The starting design is a nanobody of 121 residues, modelled against a DUF4829 domain-containing protein from Actinomadura.

Target sequence: MSQAAVQVMWTVDAAIDRGQGDAYRRARPFLTPEYAARSDAQPLGAVPSAWRDHRAYARVRLAPQTPEDGVPPDNARTAHRQWEVTVTPVGRDGWKGPSTRAVAFVTLTRGAGDAWRVSGVTTA

Starting nanobody: QVQLVESGGGLVQAGGSLRLSCAASGFTLSNAILWWYRQAPGKEREWVAAIYKKDGDTWYADSVKGRFTISRDNAKNTVYLQMNSLKPEDTAVYYCNVITVDDDGWSTLYWGQGTQVTVSA

Structure prediction before any mutation:
């Protein structure tokens, strides 16, 4: 669940996306309705101009990490996951941009009998 | 190489039905995440349906719940969007997108050229 959501959120294509917000909208199947609505209202950054100039798309790789100290343990309604995200931009003109790394901190929640859904993502 | 071909669009009267197909080559759809989105002239893109596990996990936008059904035929490597009780506001170009993961664990987004759906009053 959290891996697929993060993978979708970072897989940006400058040919069809204005920013990471469009990739977040593709992740809606994984989000709580409340988080999906908040994400729609907040811009998450535009695609860098270098990506537009080269019509670049992201190649995305995830590695799981151990959650940091102080993160609460999982329970029946709340879980926490942490992913290292590596993005390598590839231009349709042959340009290869620098790889970047980020850490995604994912909160998952559910109601009784409901599926787990992502209720928040923060980054570092 | 990955290729996506949408088909099944056309002109239909309100209340009618259409089935869209998204046929994939170059990867197995059962391991991919696939979306349908639509875009009408002068409007923002609207994500309407997704399927992200074999026969299990689907998602629908509120505007289409109960009228549209996404499904997968693994033998044909094809995803379908069955659209019933069509309304003029369903008029749009419909696109499928897919995210695939290669053998080294890298993911990439692919999208097709779209198929036109027109619903007359």
């Amino acid at each position: 669940m959290s891996q697929a959501a993060v993978q979708v959120m970072w897989t940006v294509d400058a040919a069809i996306d204005r920013g990471q917000g469009d990739a977040y909208r593709r992740a809606r199947p994984f989000l709580t309705p409340e988080y999906a609505a908040r994400s729609d209202a907040q811009p998450l950054g535009a695609v860098p101009s270098a990506w537009r100039d080269h019509r670049a798309y992201a190649r995305v790789r995830l590695a799981p990490q151990t959650p940091e100290d102080g993160v609460p343990p999982d329970n029946a309604r709340t879980a926490h996951r942490q992913w290292e995200v590596t993005v390598t931009p590839v231009g349709r003109d042959g340009w290869k941009g620098p790889s970047t790394r980020a850490v995604a901190f994912v909160t998952l929640t559910r109601g009784a009998g409901d599926a787990w859904r992502v209720s928040g993502v923060t980054t570092a | 190489q990955v290729q996506l071909v949408e088909s099944g669009g056309g002109l239909v009267q309100a209340g009618g039905s259409l089935r869209l197909s998204c046929a994939a080559s170059g990867f197995t759809l059962s391991n991919a995440i696939l979306w349908w989105y639509r875009q009408a002239p002068g409007k923002e893109r609207e994500w309407v349906a997704a399927i992200y596990k074999k026969d299990g996990d689907t998602w629908y936008a509120d505007s289409v719940k109960g009228r549209f059904t996404i499904s997968r035929d693994n033998a044909k490597n094809t995803v379908y969007l069955q659209m019933n009780s069509l309304k003029p506001e369903d008029t749009a170009v419909y696109y499928c997108n897919v995210i695939t993961v290669d053998d080294d664990g890298w993911s990439t987004l692919y999208w097709g050229q779209g198929t036109q759906v027109t619903v007359s009053a």

Residues are numbered sequentially along each chain, not by an antibody scheme. The nanobody's CDR3 loop runs beside a target strand from Y57 to R61, while its CDR1, CDR2 and framework cover a mostly helical patch that includes target V8, R26, P29 and F30. Every structure and outcome here is a computational prediction, with nothing measured in the laboratory. Each design is compared with the parent sequence, meaning the best one so far.

The first edit is I to Y at position 33, in CDR1, and predicted binding is essentially unchanged. Isoleucine touches target A4, and tyrosine reaches V8 and F30 as well. The extra coverage brings no clear benefit, so I33 stays.

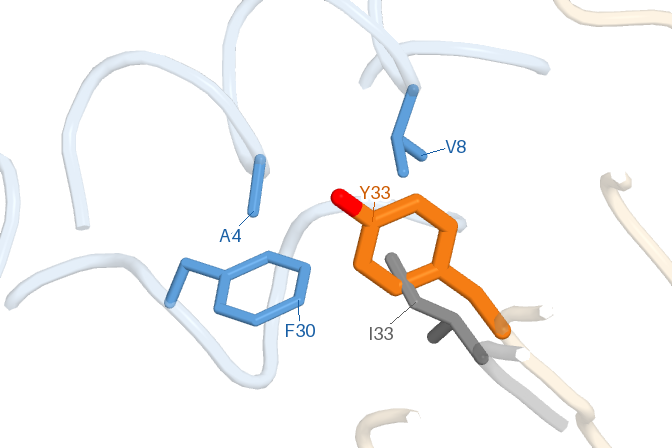
I to Y at position 33 beside target A4, V8 and F30, with the old side chain gray, the new one orange and target residues blue. Here and below, any dashes link polar atoms that lie close in one sampled model; the text counts only contacts that most of the models share.

With W to Y at position 35, also in CDR1, the design comes out about level with the parent sequence. Tyrosine loses target V8 but still rests against R26 and hydrogen bonds to its backbone. New framework contacts, including a salt bridge from binder E44 to target R18, may offset the loss. W35 is retained.

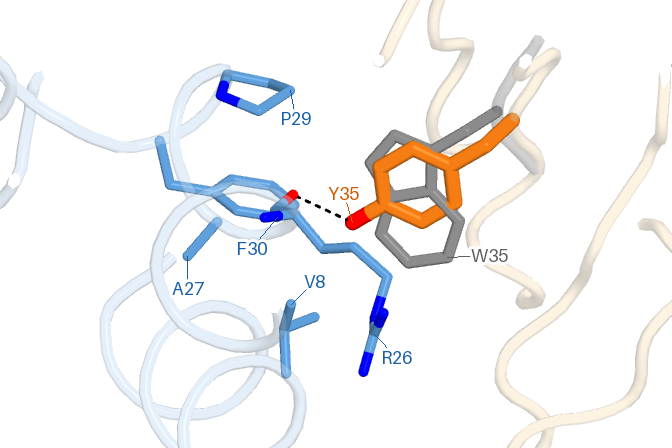
W to Y at position 35, with target V8, R26, P29 and F30.

When the edit is W to N at position 35, predicted affinity is lower. Asparagine makes no lasting contact with the target, although the same framework salt bridge appears. Since tyrosine is tolerated, the position seems to need a large ring that can carry a hydrogen bond donor as far as target R26.

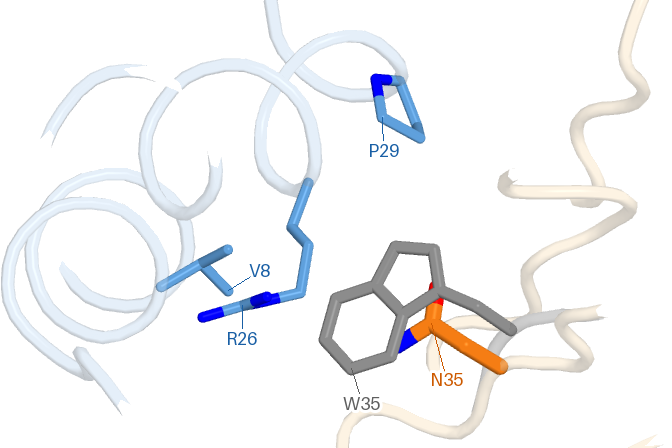
W to N at position 35, with target V8, R26 and P29.

The next design combines V to Y at position 101, W to S at 106, S to R at 107 and L to R at 109. It comes out far behind in the prediction and cannot be placed reliably on the target. The edits remove a broad aromatic contact with the target strand and add positive charge to a loop facing target R59 and R61. Either could hurt, but the effects cannot be separated.

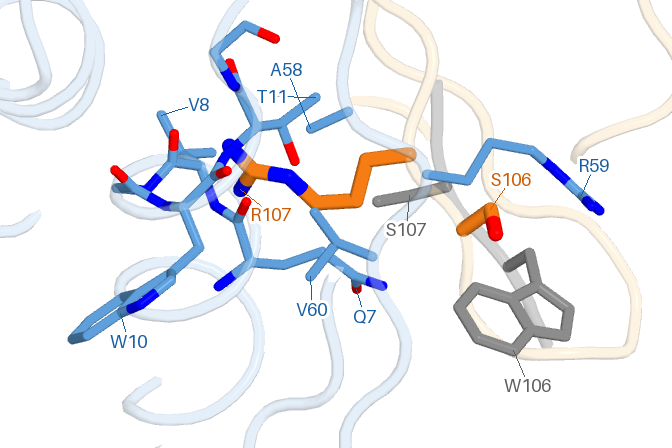
S to R at position 107 and W to S at 106, laid onto the parent's pose near target Q7, T11, R59 and V60.

After S to A at position 107, the modelled interface improves. Serine's side chain hydrogen bonds to target T11 and the backbone of V60. Alanine gives up those bonds, keeps the backbone-to-backbone bond with V60 and fits against target Q7, while binder Y37 meets target R26. A buried hydroxyl must repay the cost of shedding water, and this one perhaps does not. A107 enters the parent sequence.

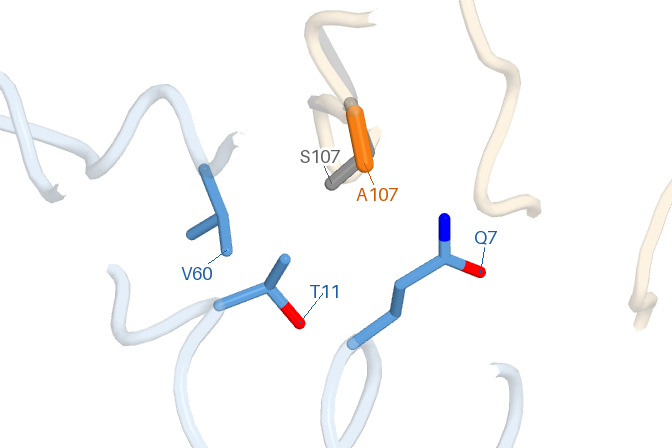
S to A at position 107, with target Q7, T11 and V60.

A to V at position 50, D to L at 104, G to L at 105 and L to H at 109 arrive together, and predicted binding is sharply reduced. No dependable binding arrangement emerges. In the parent sequence, the backbone of D104 bonds to target R61, and L109 now lies against target R26. Replacing the flexible glycine might distort the loop, though no single edit can be blamed.

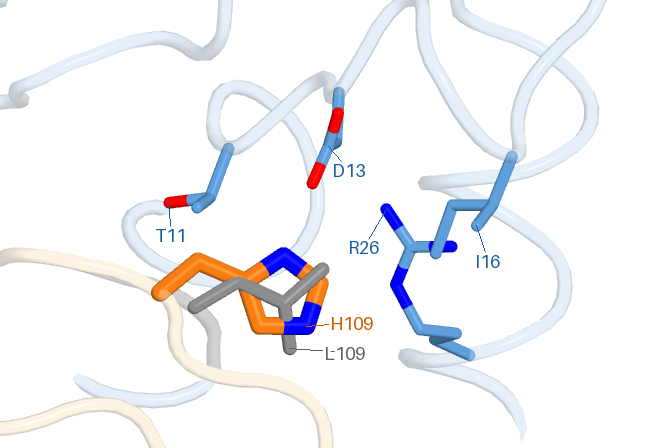
L to H at position 109, with target T11, D13, I16 and R26.

Changing Y to G at position 52, in CDR2, leaves predicted affinity about the same. Tyrosine's contacts with target A4 and F30 vanish, which suggests that they contribute little. The parent sequence keeps Y52.

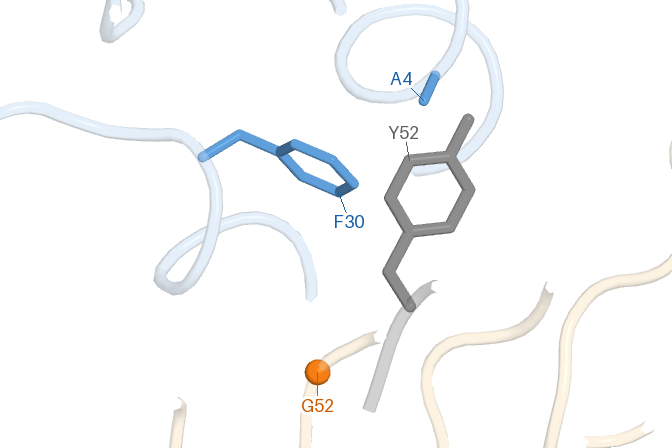
Y to G at position 52, with target A4 and F30.

With D to G at position 102, the modelled interface deteriorates. Aspartate forms a salt bridge with target R59, which glycine cannot do. Binder D104 takes over the pairing without rescuing the design, so the placement of the charge may matter, or glycine may loosen the loop.

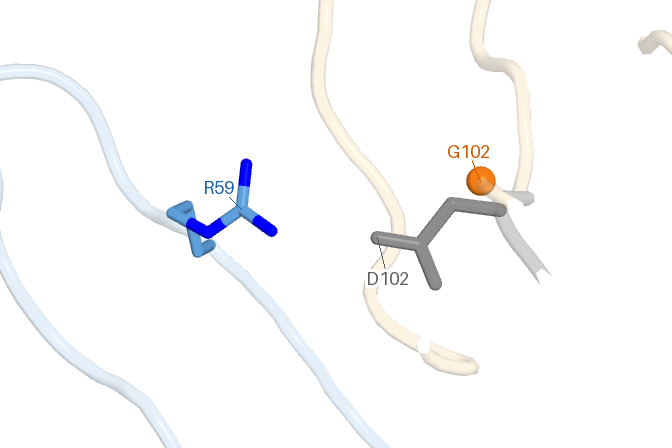
D to G at position 102, with target R59.

A design carrying I to T at position 33, D to G at 55, I to V at 99 and T to L at 100 comes out ahead in the prediction. Position 33 trades its current contact, target F30, for P29. The shorter V99 keeps target V8 and releases T11, while positions 55 and 100 have no stable target contact before or after. These shifts do not explain the gain or single out an edit, and all four are carried forward.

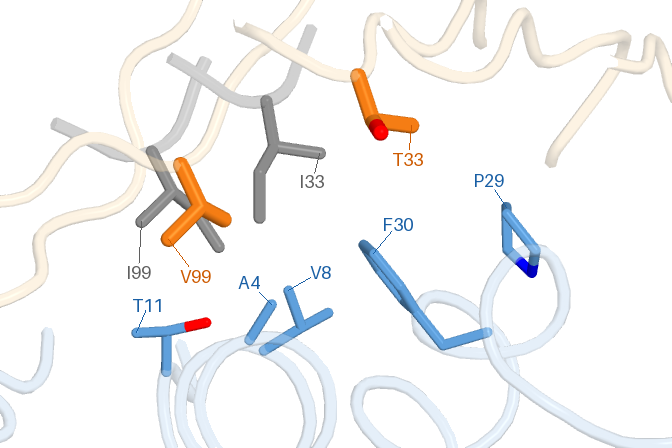
I to V at position 99 and I to T at 33, with target V8, T11, P29 and F30.

For L to P at position 109, predicted affinity is much lower. Leucine lies against target R26, whereas proline sits by T11 and Y57. Neighbouring contacts rearrange, and binder V99 loses target V8. Proline restricts the backbone and probably reshapes CDR3 at a cost that the new contacts do not cover.

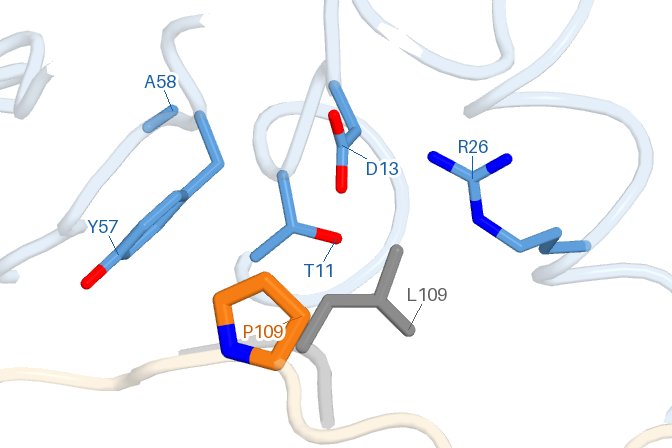
L to P at position 109, with target T11, R26 and Y57.

Predicted binding is reduced by W to F at position 106. Both rings lie over target R59, V60 and R61, but only tryptophan extends to T86 and T88. The breadth of the indole appears to count, beyond its simply being aromatic.

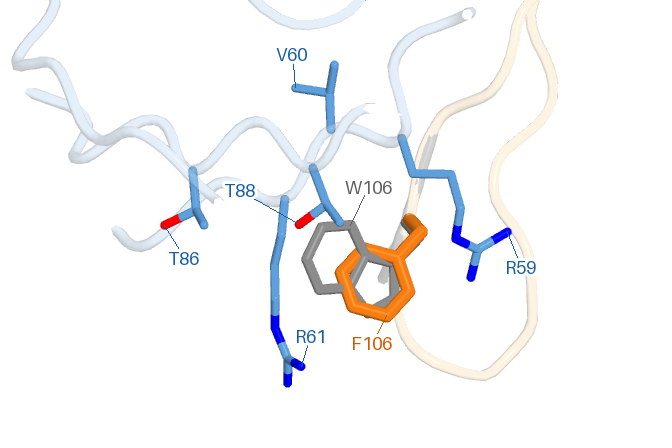
W to F at position 106, with target R59, V60, R61, T86 and T88.

The edit A to Q at position 107 puts the design far behind in the prediction. Its placement on the target becomes uncertain. Alanine sits against target Q7 while its backbone bonds to V60, an arrangement that probably leaves little room for a longer side chain.

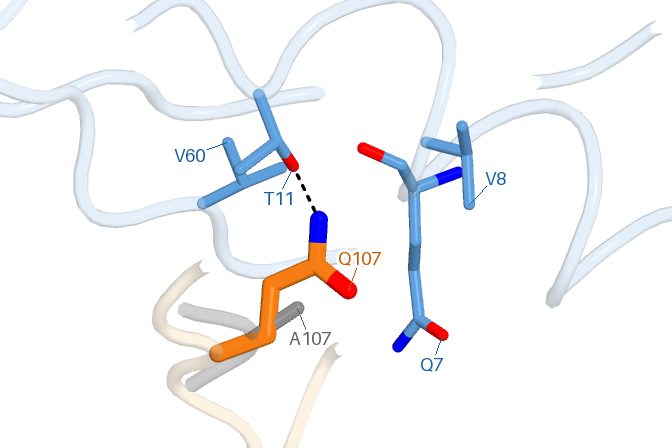
A to Q at position 107, with target Q7, V8, T11 and V60.

With A to L at position 107, the modelled interface deteriorates severely, again with no trustworthy placement. Polar glutamine and nonpolar leucine both fare badly where serine and alanine fit beside target V60, which points to size as the main constraint.

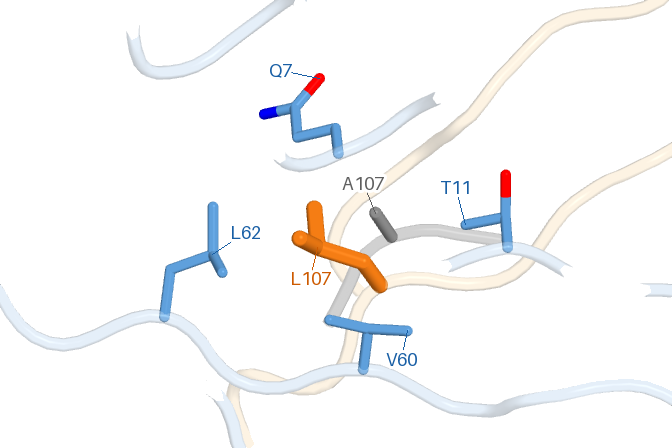
A to L at position 107, with target Q7, T11, V60 and L62.

Another design joins Y to W at position 52, W to F at 59, V to F at 101 and L to K at 109. Predicted affinity is far lower, and the binding geometry is unresolved. In the parent sequence, Y52 and W59 cover target F30 and P29, and V101 only grazes Q7. A lysine near target R26 could be repelled, but that edit is not tested alone.

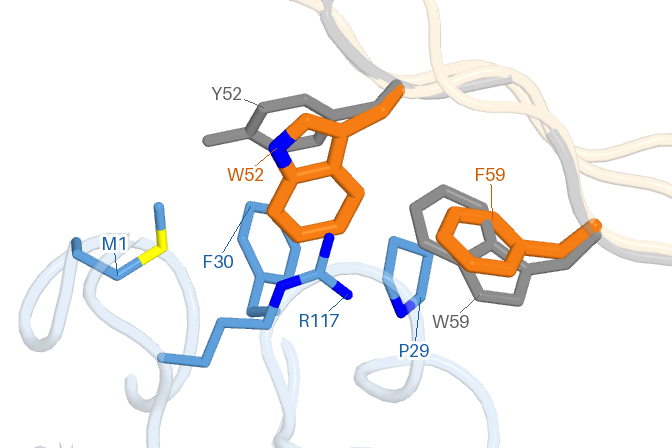
Y to W at position 52 and W to F at 59, laid onto the parent's pose near target P29, F30 and R117.

Following K to V at position 53, in CDR2, predicted binding is improved. Neither residue holds a contact with the target, and binder Y52 loses its contact with target F30, so the contacts do not account for the result. Removing a positive charge may help against an arginine-rich surface. V53 joins the parent sequence.

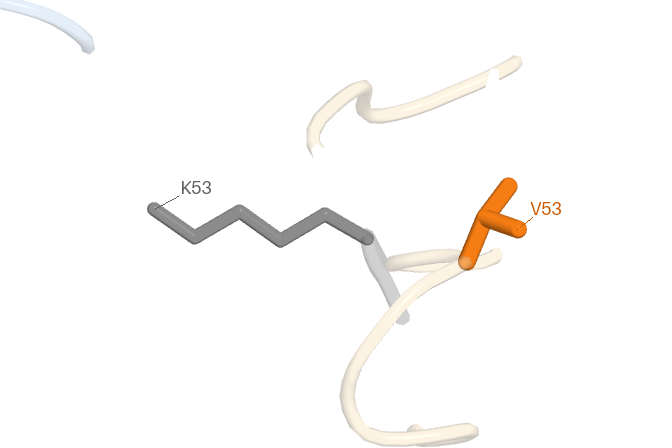
K to V at position 53, with no target residue near enough to be drawn.

With N to L at position 97, the design comes out behind in the prediction. Asparagine only brushes target R26, and leucine gains a contact with target I16. However, binder W35 loses target P29 and F30, suggesting that the new hydrophobic contact comes at the expense of a better fit nearby.

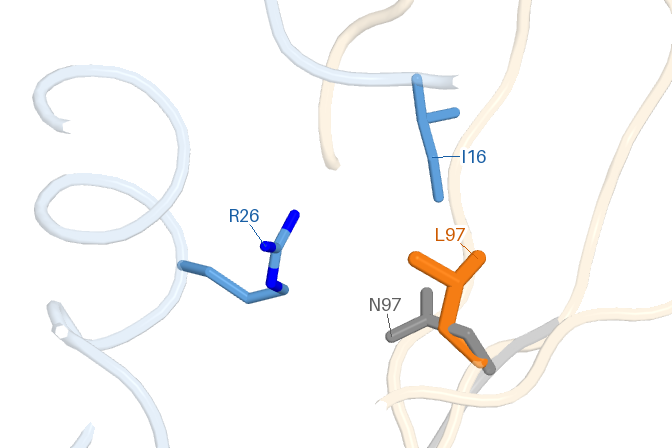
N to L at position 97, with target I16 and R26.

Combining V to T at position 101, W to F at 106, A to K at 107 and T to P at 108 greatly reduces predicted binding. No convincing complex is modelled. F106 is already unfavourable alone, lysine probably overfills position 107, and proline replaces a threonine that rests on target Y57. Their separate shares are unknown.

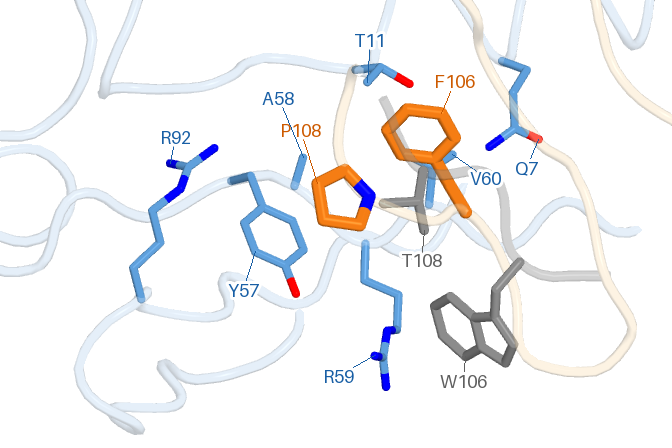
W to F at position 106 and T to P at 108, with target Y57, A58, R59 and V60.

The best design overall is the one that gains V53, and it also carries T33, G55, V99, L100 and A107. Its predicted affinity is much higher than that of the starting design, and its interface is modelled with confidence.

Final nanobody: QVQLVESGGGLVQAGGSLRLSCAASGFTLSNATLWWYRQAPGKEREWVAAIYVKGGDTWYADSVKGRFTISRDNAKNTVYLQMNSLKPEDTAVYYCNVVLVDDDGWATLYWGQGTQVTVSA

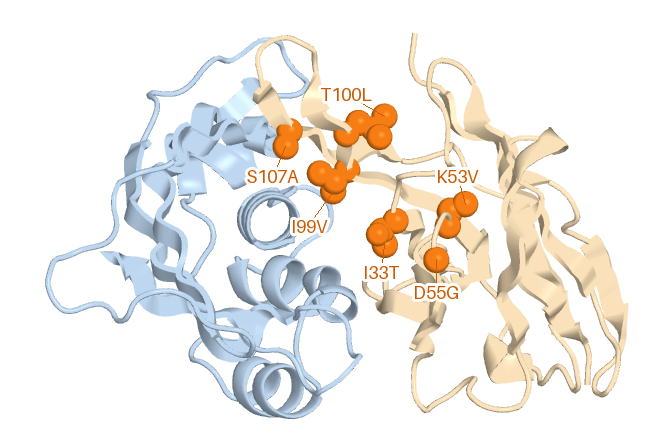
The final complex, with the target pale blue, the binder pale orange and side chains that differ from the start as orange spheres.

Against this target, the predictions favour a CDR3 that lies close along the exposed strand. That means a broad tryptophan at binder position 106, an aspartate at 102 to pair with target R59, and a very small residue at 107, preferably alanine, whose backbone bonds to target V60. On the helical patch they favour a large aromatic hydrogen bond donor at binder position 35 and retain leucine at 109, both against target R26. Binder W111 contacts target D13 and I16, and binder E44 and D57 pair with target R18 and R117, though these positions are untested. Binder positions 33 and 52 appear forgiving. The changes to avoid are bulk at 107, proline at 109, leucine at 97, a smaller ring at 106, a short polar side chain at 35 and loss of the acid at 102.